Mutating a minibinder against a Flavobacterium sorting domain

The surface this binder covers is a patch of beta sheet and an adjoining loop, where hydrophobic side chains lie among polar and positively charged ones. It belongs to a Por secretion system C-terminal sorting domain-containing protein from Flavobacterium.

Target sequence: MMTSGTWSPFGDACEITAPGAGAKGLPTASDATASSSFKAAAYPNPFTAAFNIELTSSSQERVQFKVYDMLGKLIEEREVDVNDLVMEKVGAQYPAGVYNVIVSQDGIVKTLRVIKR

Starting binder, 85 residues: SKDFAALAMYSTLFNFAYPDETLEGSPNMTREDFKKMFKDEEFLEKIGKAISGFSKEDKERVLYNFSEAFDDKKLTERLKKVLFQ

The predicted pose of the binder on its target:
């Protein structure tokens, strides 16, 4: 797990190509840059009607997102072209509660905590 | 796919254990890679503490979703012990 580009660095010290190796699948600096350029957020959050997902990414691959309730049950999943993501309204029929949204593109993932009031 | 389901369940449990962290992964992580994360006893303990106040039904739901995602009886039994201690 990584926070702020130091995922410790790599959960187990990425600047040290040493073991403990959260280095699995994290290649050179260019991919580290891609990781830092992949940002996702739900908007608005909290939401009352529906939310959209905003994605900042250098990839043009399709975007998949899945919405889980707080206990890990899959509620909804969609796959859309990156250019269509802005039009995807999510959560209109959800009861009030907390949801985990997993956004992925090109194998890179981001988790979002979204609250419906 | 099974790899994405494993990622999703791992992410759900990760959010319990590390609510202030975000999870980012490489394109090549597989279900087997995520199973290895549950060998970390500290991680399991954090999960157990985070949901200690959940109802029995909610804990059973988490276990069910975990078993569907990983299809690993021994690993599911380990998580069960953590959730119901």
């Amino acid at each position: 797990m990584m926070t702020s580009g130091t995922w410790s660095p790599f959960g187990d010290a990425c600047e040290i190509t040493a073991p403990g190796a959260g280095a699995k699948g994290l290649p050179t600096a260019s991919d580290a840059t891609a990781s830092s350029s992949f940002k996702a957020a739900a908007y608005p959050n909290p939401f009352t009607a529906a939310f959209n997902i905003e994605l900042t990414s250098s990839s043009q691959e399709r975007v998949q997102f899945k919405v889980y309730d707080m206990l890990g049950k899959l509620i909804e999943e969609r796959e859309v072209d990156v250019n269509d993501l802005v039009m995807e309204k999510v959560g209109a029929q959800y009861p009030a509660g907390v949801y985990n949204v997993i956004v992925s593109q090109d194998g890179i993932v981001k988790t979002l905590r979204v609250i419906k009031r | 796919s099974k790899d994405f389901a494993a990622l999703a369940m791992y992410s759900t449990l990760f959010n319990f254990a590390y609510p202030d962290e975000t999870l980012e992964g490489s394109p090549n992580m597989t279900r087997e890679d995520f199973k290895k994360m549950f060998k970390d006893e500290e991680f399991l303990e954090k999960i157990g503490k985070a949901i200690s106040g959940f109802s029995k039904e909610d804990k059973e739901r988490v276990l069910y979703n975990f078993s569907e995602a990983f299809d690993d009886k021994k690993l599911t039994e380990r998580l069960k012990k953590v959730l119901f201690q």

The binder's first helix lies across target strand residues Lys66, Tyr68 and Val109 and reaches the loop at Met70, Leu71 and Gly72. Its fourth helix also meets that loop, mainly at Leu71. Every structure and binding outcome here is a computational prediction, and none comes from an assay. Each candidate is compared with the working design, the best sequence so far.

1. Val62Leu, in the fourth helix, is predicted to improve binding. Both side chains rest against target Leu71, but leucine reaches farther and may fit that hydrophobic neighbor more snugly. As the binder shifts, its Asn65 gains contact with target Lys73 and its Thr12 leaves target Gly72. This candidate becomes the working design.

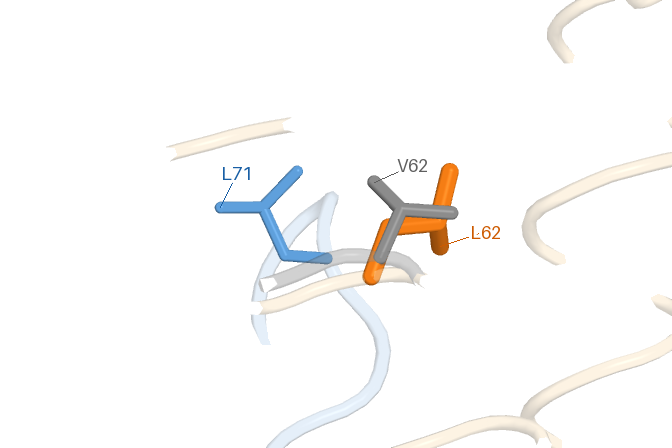
Val62Leu beside target Leu71, with the old side chain in gray, the new one in orange and target residues in blue. Each close-up shows one of several predicted models, with close polar atoms joined by dashes; the text goes by what most predictions agree on, which may be fewer bonds.

2. Phe4Lys, in the first helix, is predicted to impair binding. The phenylalanine ring lies against target Lys66, Ile102, Ser104 and Val109. Lysine gives up that packing and puts a positive charge near target Lys66, and both effects probably contribute. Phe4 stays.

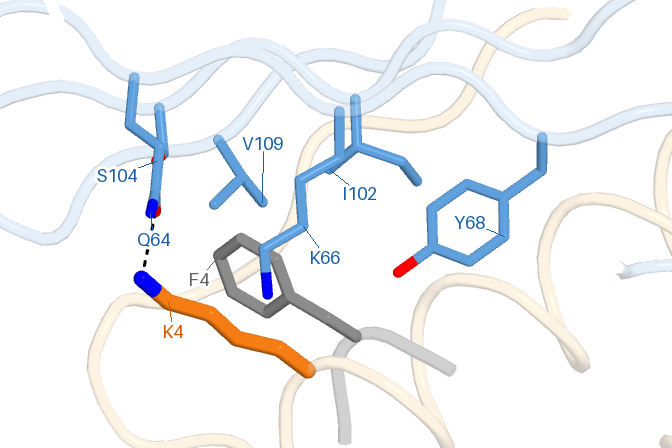
Phe4Lys with nearby target residues, including Lys66, Ile102, Ser104 and Val109.

3. For Ala8Gln, a helical turn along, the prediction is impaired binding. Alanine touches target Tyr68, while glutamine also reaches Gly72 and Ile102. However, binder Phe4 and Leu7 change partners, suggesting that the longer side chain unsettles the helix. Ala8 is retained.

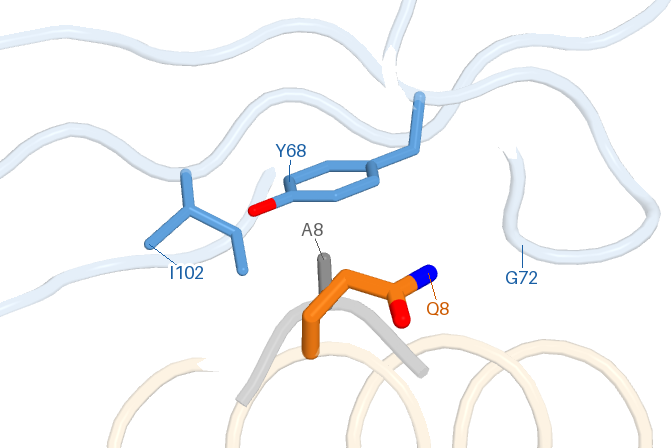
Ala8Gln among target Tyr68, Gly72 and Ile102.

4. Phe14Tyr leaves predicted binding about the same. Neither ring at this first-helix position keeps in contact with the target, so the added hydroxyl apparently has little to offer. The mutation is not kept.

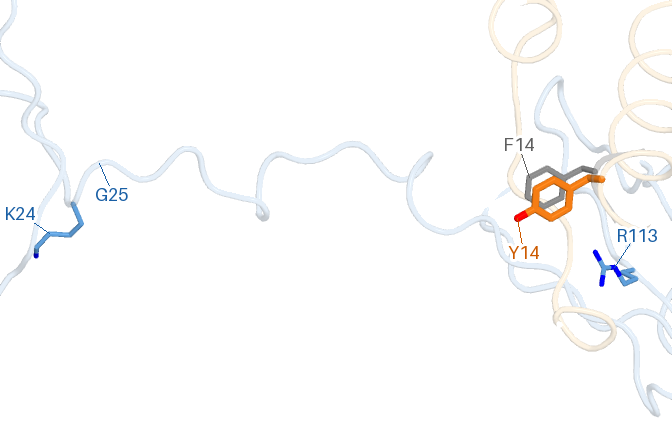
Phe14Tyr with target Lys24, Gly25 and Arg113.

5. Gly25Ile + Leu62Met makes no appreciable difference to predicted binding. Binder loop position 25 has no lasting target contact with either residue, and methionine takes over leucine's packing against target Leu71, a conservative hydrophobic exchange. Neither mutation is carried forward.

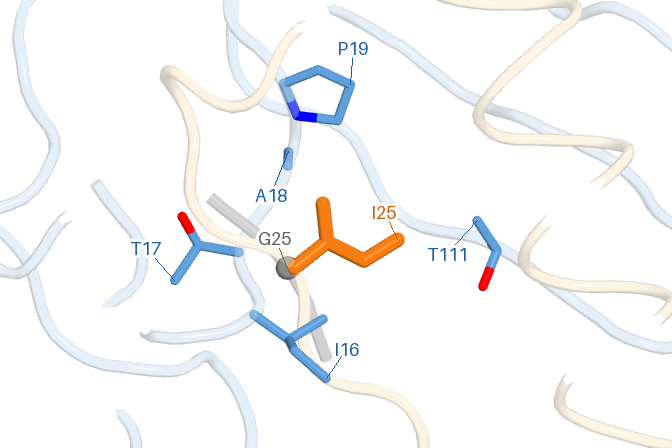
Gly25Ile with target Ile16 through Pro19 and Thr111.

6. With Phe16Val, in the first helix, predicted binding is essentially unchanged. Phenylalanine leans on target Met70, whereas the smaller valine only grazes it, so this contact seems dispensable. The working design keeps Phe16.

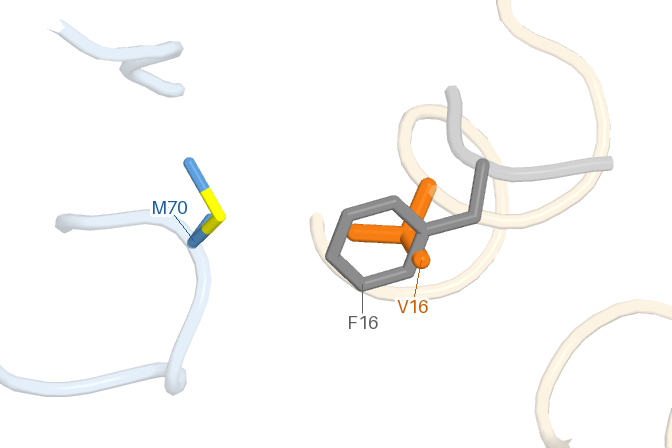
Phe16Val beside target Met70.

7. Ile51Tyr, in the third helix, is predicted to improve binding. Isoleucine makes no consistent target contact, but tyrosine meets target Met70 and Leu71 and hydrogen-bonds to the Met70 backbone. A long ring with a polar tip plausibly suits a loop offering both greasy side chains and exposed backbone. Binder Ser11 also gains a hydrogen bond to target Asn100. Tyr51 joins the working design.

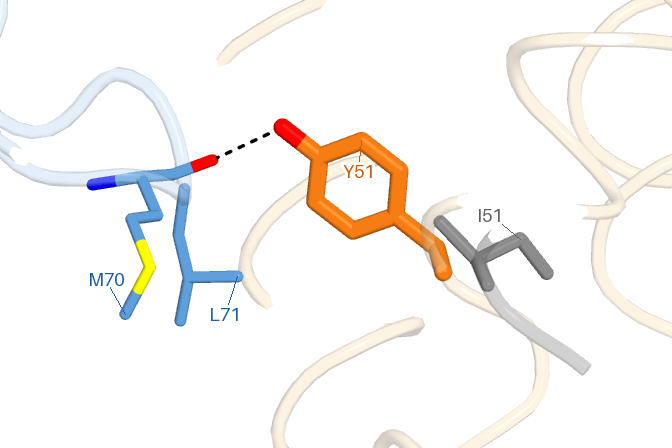
Ile51Tyr next to target Met70 and Leu71.

8. Ser11Leu, in the first helix, is predicted to impair binding severely. Leucine preserves serine's contact with target Thr111 but has no hydroxyl to bond with target Asn100. That loss, together with the extra bulk, may explain the result. Binder Tyr51 also loses its packing against target Met70. Ser11 stays.

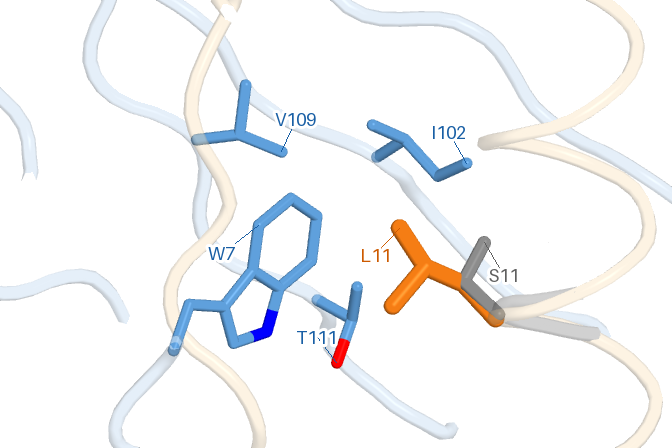
Ser11Leu with target Trp7, Ile102, Val109 and Thr111.

9. Improved binding is predicted for the loop mutation Gly25Leu, which is carried forward. Glycine only brushes target Val109, leucine only brushes target Thr111, and binder Leu23 loses a backbone hydrogen bond to that threonine. These contacts do not explain the gain.

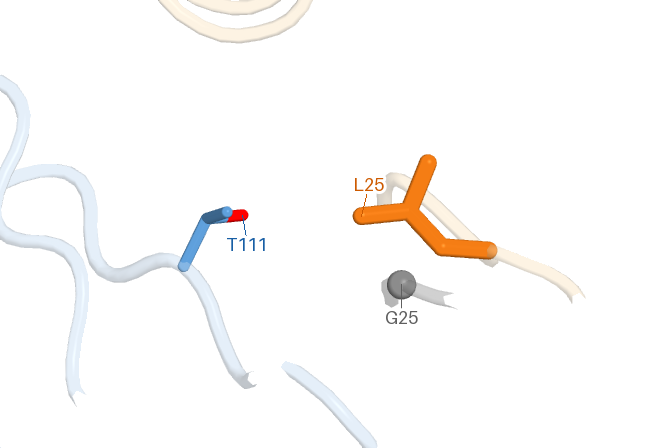
Gly25Leu near target Thr111.

10. Thr12Ile + Phe54Tyr is predicted to impair binding. In the first helix, isoleucine trades threonine's hydrogen bond to target Asn100 for packing against that residue and target Tyr68. In a binder loop, tyrosine only skims target Met70 and Leu71, which phenylalanine lies against. Either loss could matter, and both mutations are dropped.

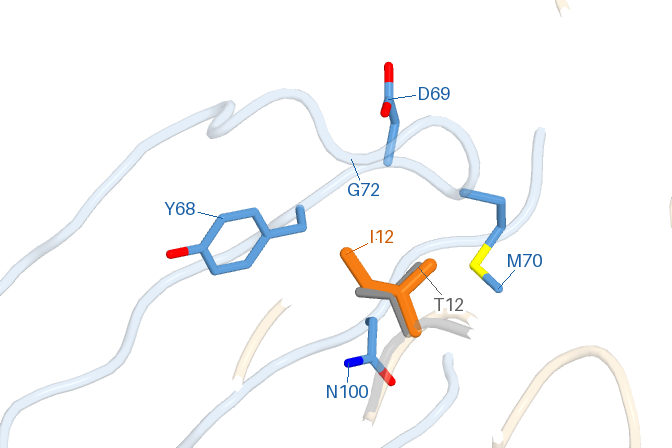
Thr12Ile with nearby target residues, including Tyr68, Met70 and Asn100.

11. Phe4Tyr + Asn15Thr, both in the first helix, is predicted to impair binding greatly. Tyrosine keeps contact with target Lys66 but loses Ile102. Threonine preserves the packing and backbone hydrogen bond with target Arg113 but lacks asparagine's bond to target Asn100. The two effects cannot be separated, and neither mutation is kept.

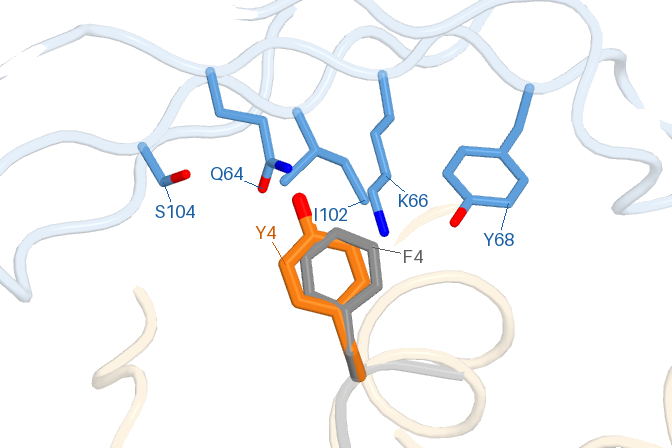
Phe4Tyr with surrounding target residues, including Lys66, Tyr68 and Ile102.

12. Ala8Trp sharply impairs predicted binding and is set aside. Alanine sits against target Tyr68, but the tryptophan variant cannot be placed reliably on the target, so its contacts are unknown. Taken with the glutamine result, this suggests there is little room at this point on the first helix.

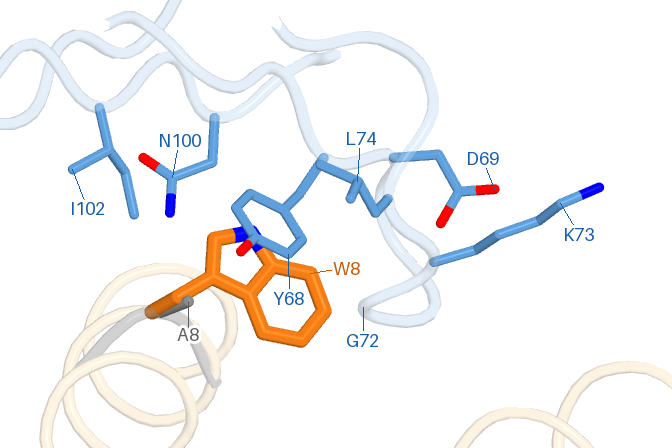
Ala8Trp overlaid on the working design's pose, with target residues including Tyr68, Gly72, Asn100 and Ile102.

13. For Asn15Asp + Leu62Met, binding is predicted to be strongly impaired. Aspartate forms a salt bridge with target Arg113, yet the hydrogen bond to target Asn100 and the backbone bond to Arg113 disappear. Methionine still touches target Leu71 and is tolerated in candidate 5, making aspartate the likelier cause, though it is not tested alone. The working design is unchanged.

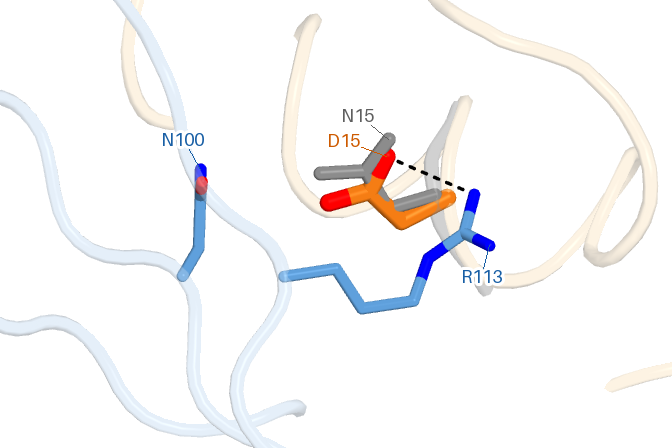
Asn15Asp with target Asn100 and Arg113.

14. Asp58Phe, in the fourth helix, is predicted to impair binding. Both residues contact target Leu71, which might seem to prefer a hydrophobic partner. However, binder Phe54 loses its own contact with that leucine, so the new ring may compete for the same space. Asp58 remains.

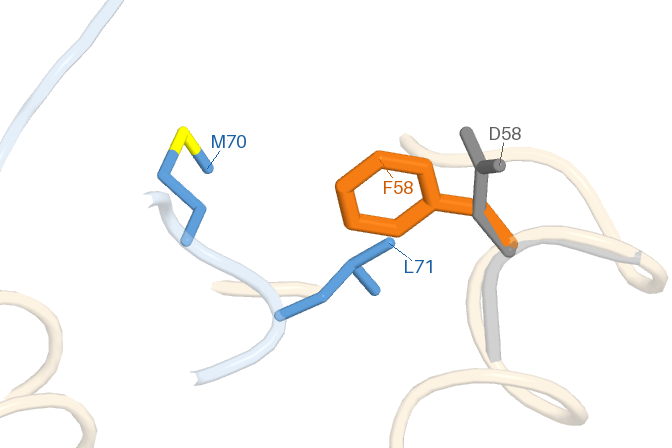
Asp58Phe beside target Met70 and Leu71.

15. Impaired binding is the prediction for Phe4Leu. Leucine still meets target Lys66 but no longer reaches Ile102. Hydrophobicity alone seems insufficient here, where the broader phenyl ring spans both target residues. The binder keeps Phe4.

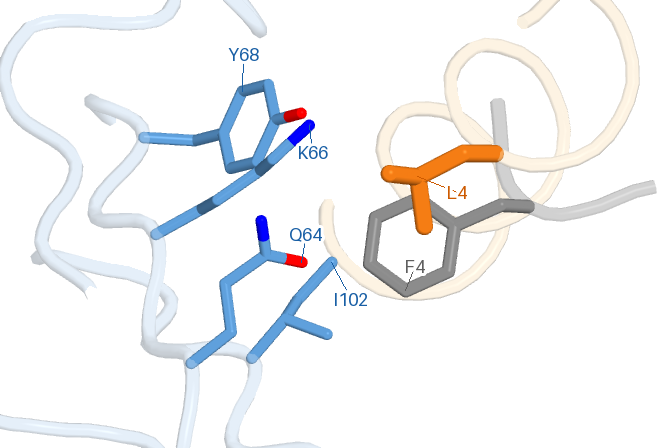
Phe4Leu with target Gln64, Lys66, Tyr68 and Ile102.

16. Thr12Ile on its own is predicted to impair binding and is not adopted. As in candidate 10, isoleucine touches target Tyr68, Met70 and Asn100 but cannot make threonine's hydrogen bond to Asn100. The extra packing apparently does not compensate for leaving that amide without its hydroxyl partner.

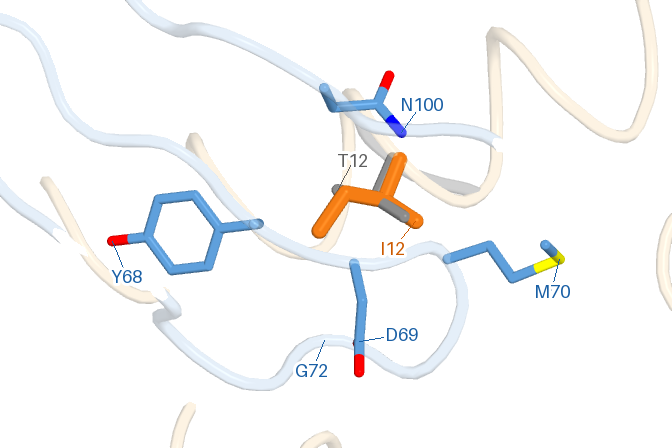
Thr12Ile amid target Tyr68, Asp69, Met70, Gly72 and Asn100.

17. Phe16Ala + Asn65Arg is predicted to improve binding. In the first helix, alanine gives up most of the contact with target Met70. In the fourth, arginine keeps asparagine's hydrogen bond to the target Leu71 backbone and its contact with Gly72, and also lies against target Lys73 despite their like charges. The longer reach may help, but neither mutation is tested alone. Both are kept.

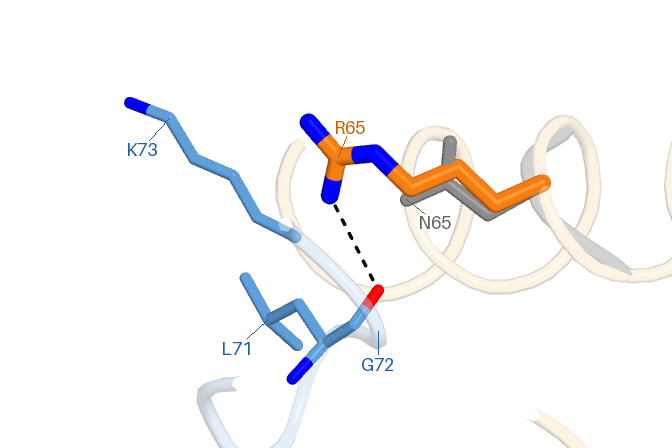
Asn65Arg alongside target Leu71, Gly72 and Lys73.

The best design overall is candidate 17, which carries Phe16Ala + Gly25Leu + Ile51Tyr + Val62Leu + Asn65Arg. It is predicted to bind far better than the start, and its interface is modelled with confidence.

Final sequence: SKDFAALAMYSTLFNAAYPDETLELSPNMTREDFKKMFKDEEFLEKIGKAYSGFSKEDKERLLYRFSEAFDDKKLTERLKKVLFQ

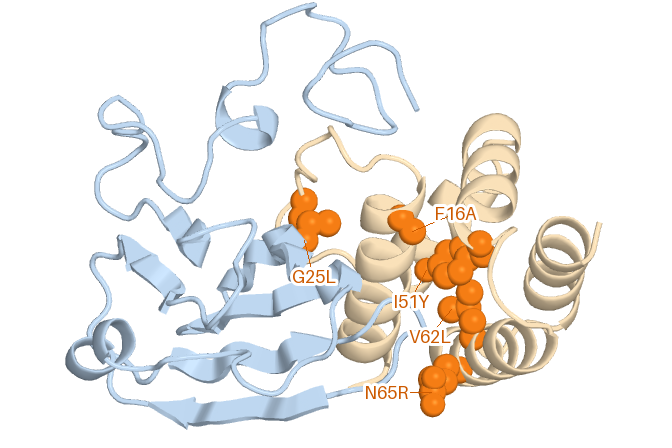
The whole final complex, with the target in pale blue, the binder in pale orange and side chains that differ from the start as orange spheres.

On the target's sheet, the predictions favor a closely fitted first helix. Binder position 4 does best with phenylalanine spanning target Lys66 and Ile102, and position 8 with a small alanine against target Tyr68, while binder Leu7 covers target Ile102 and Val109. Binder Ser11, Thr12 and Asn15 supply compact, neutral polar groups that hydrogen-bond to target Asn100.

Around the target's Met70 and Leu71 loop, the predictions favor hydrophobic packing combined with hydrogen bonds to the backbone. The binder provides these through Tyr51, Phe54, Leu62 and Arg65, the last supported only together with Ala16. Leucine is also favored at binder position 25, for reasons the contacts leave open.

The changes to avoid in the binder are lysine or leucine at position 4, bulk at position 8, phenylalanine at position 58, and any trade of the hydrogen bonds from positions 11, 12 and 15 for extra packing or a salt bridge.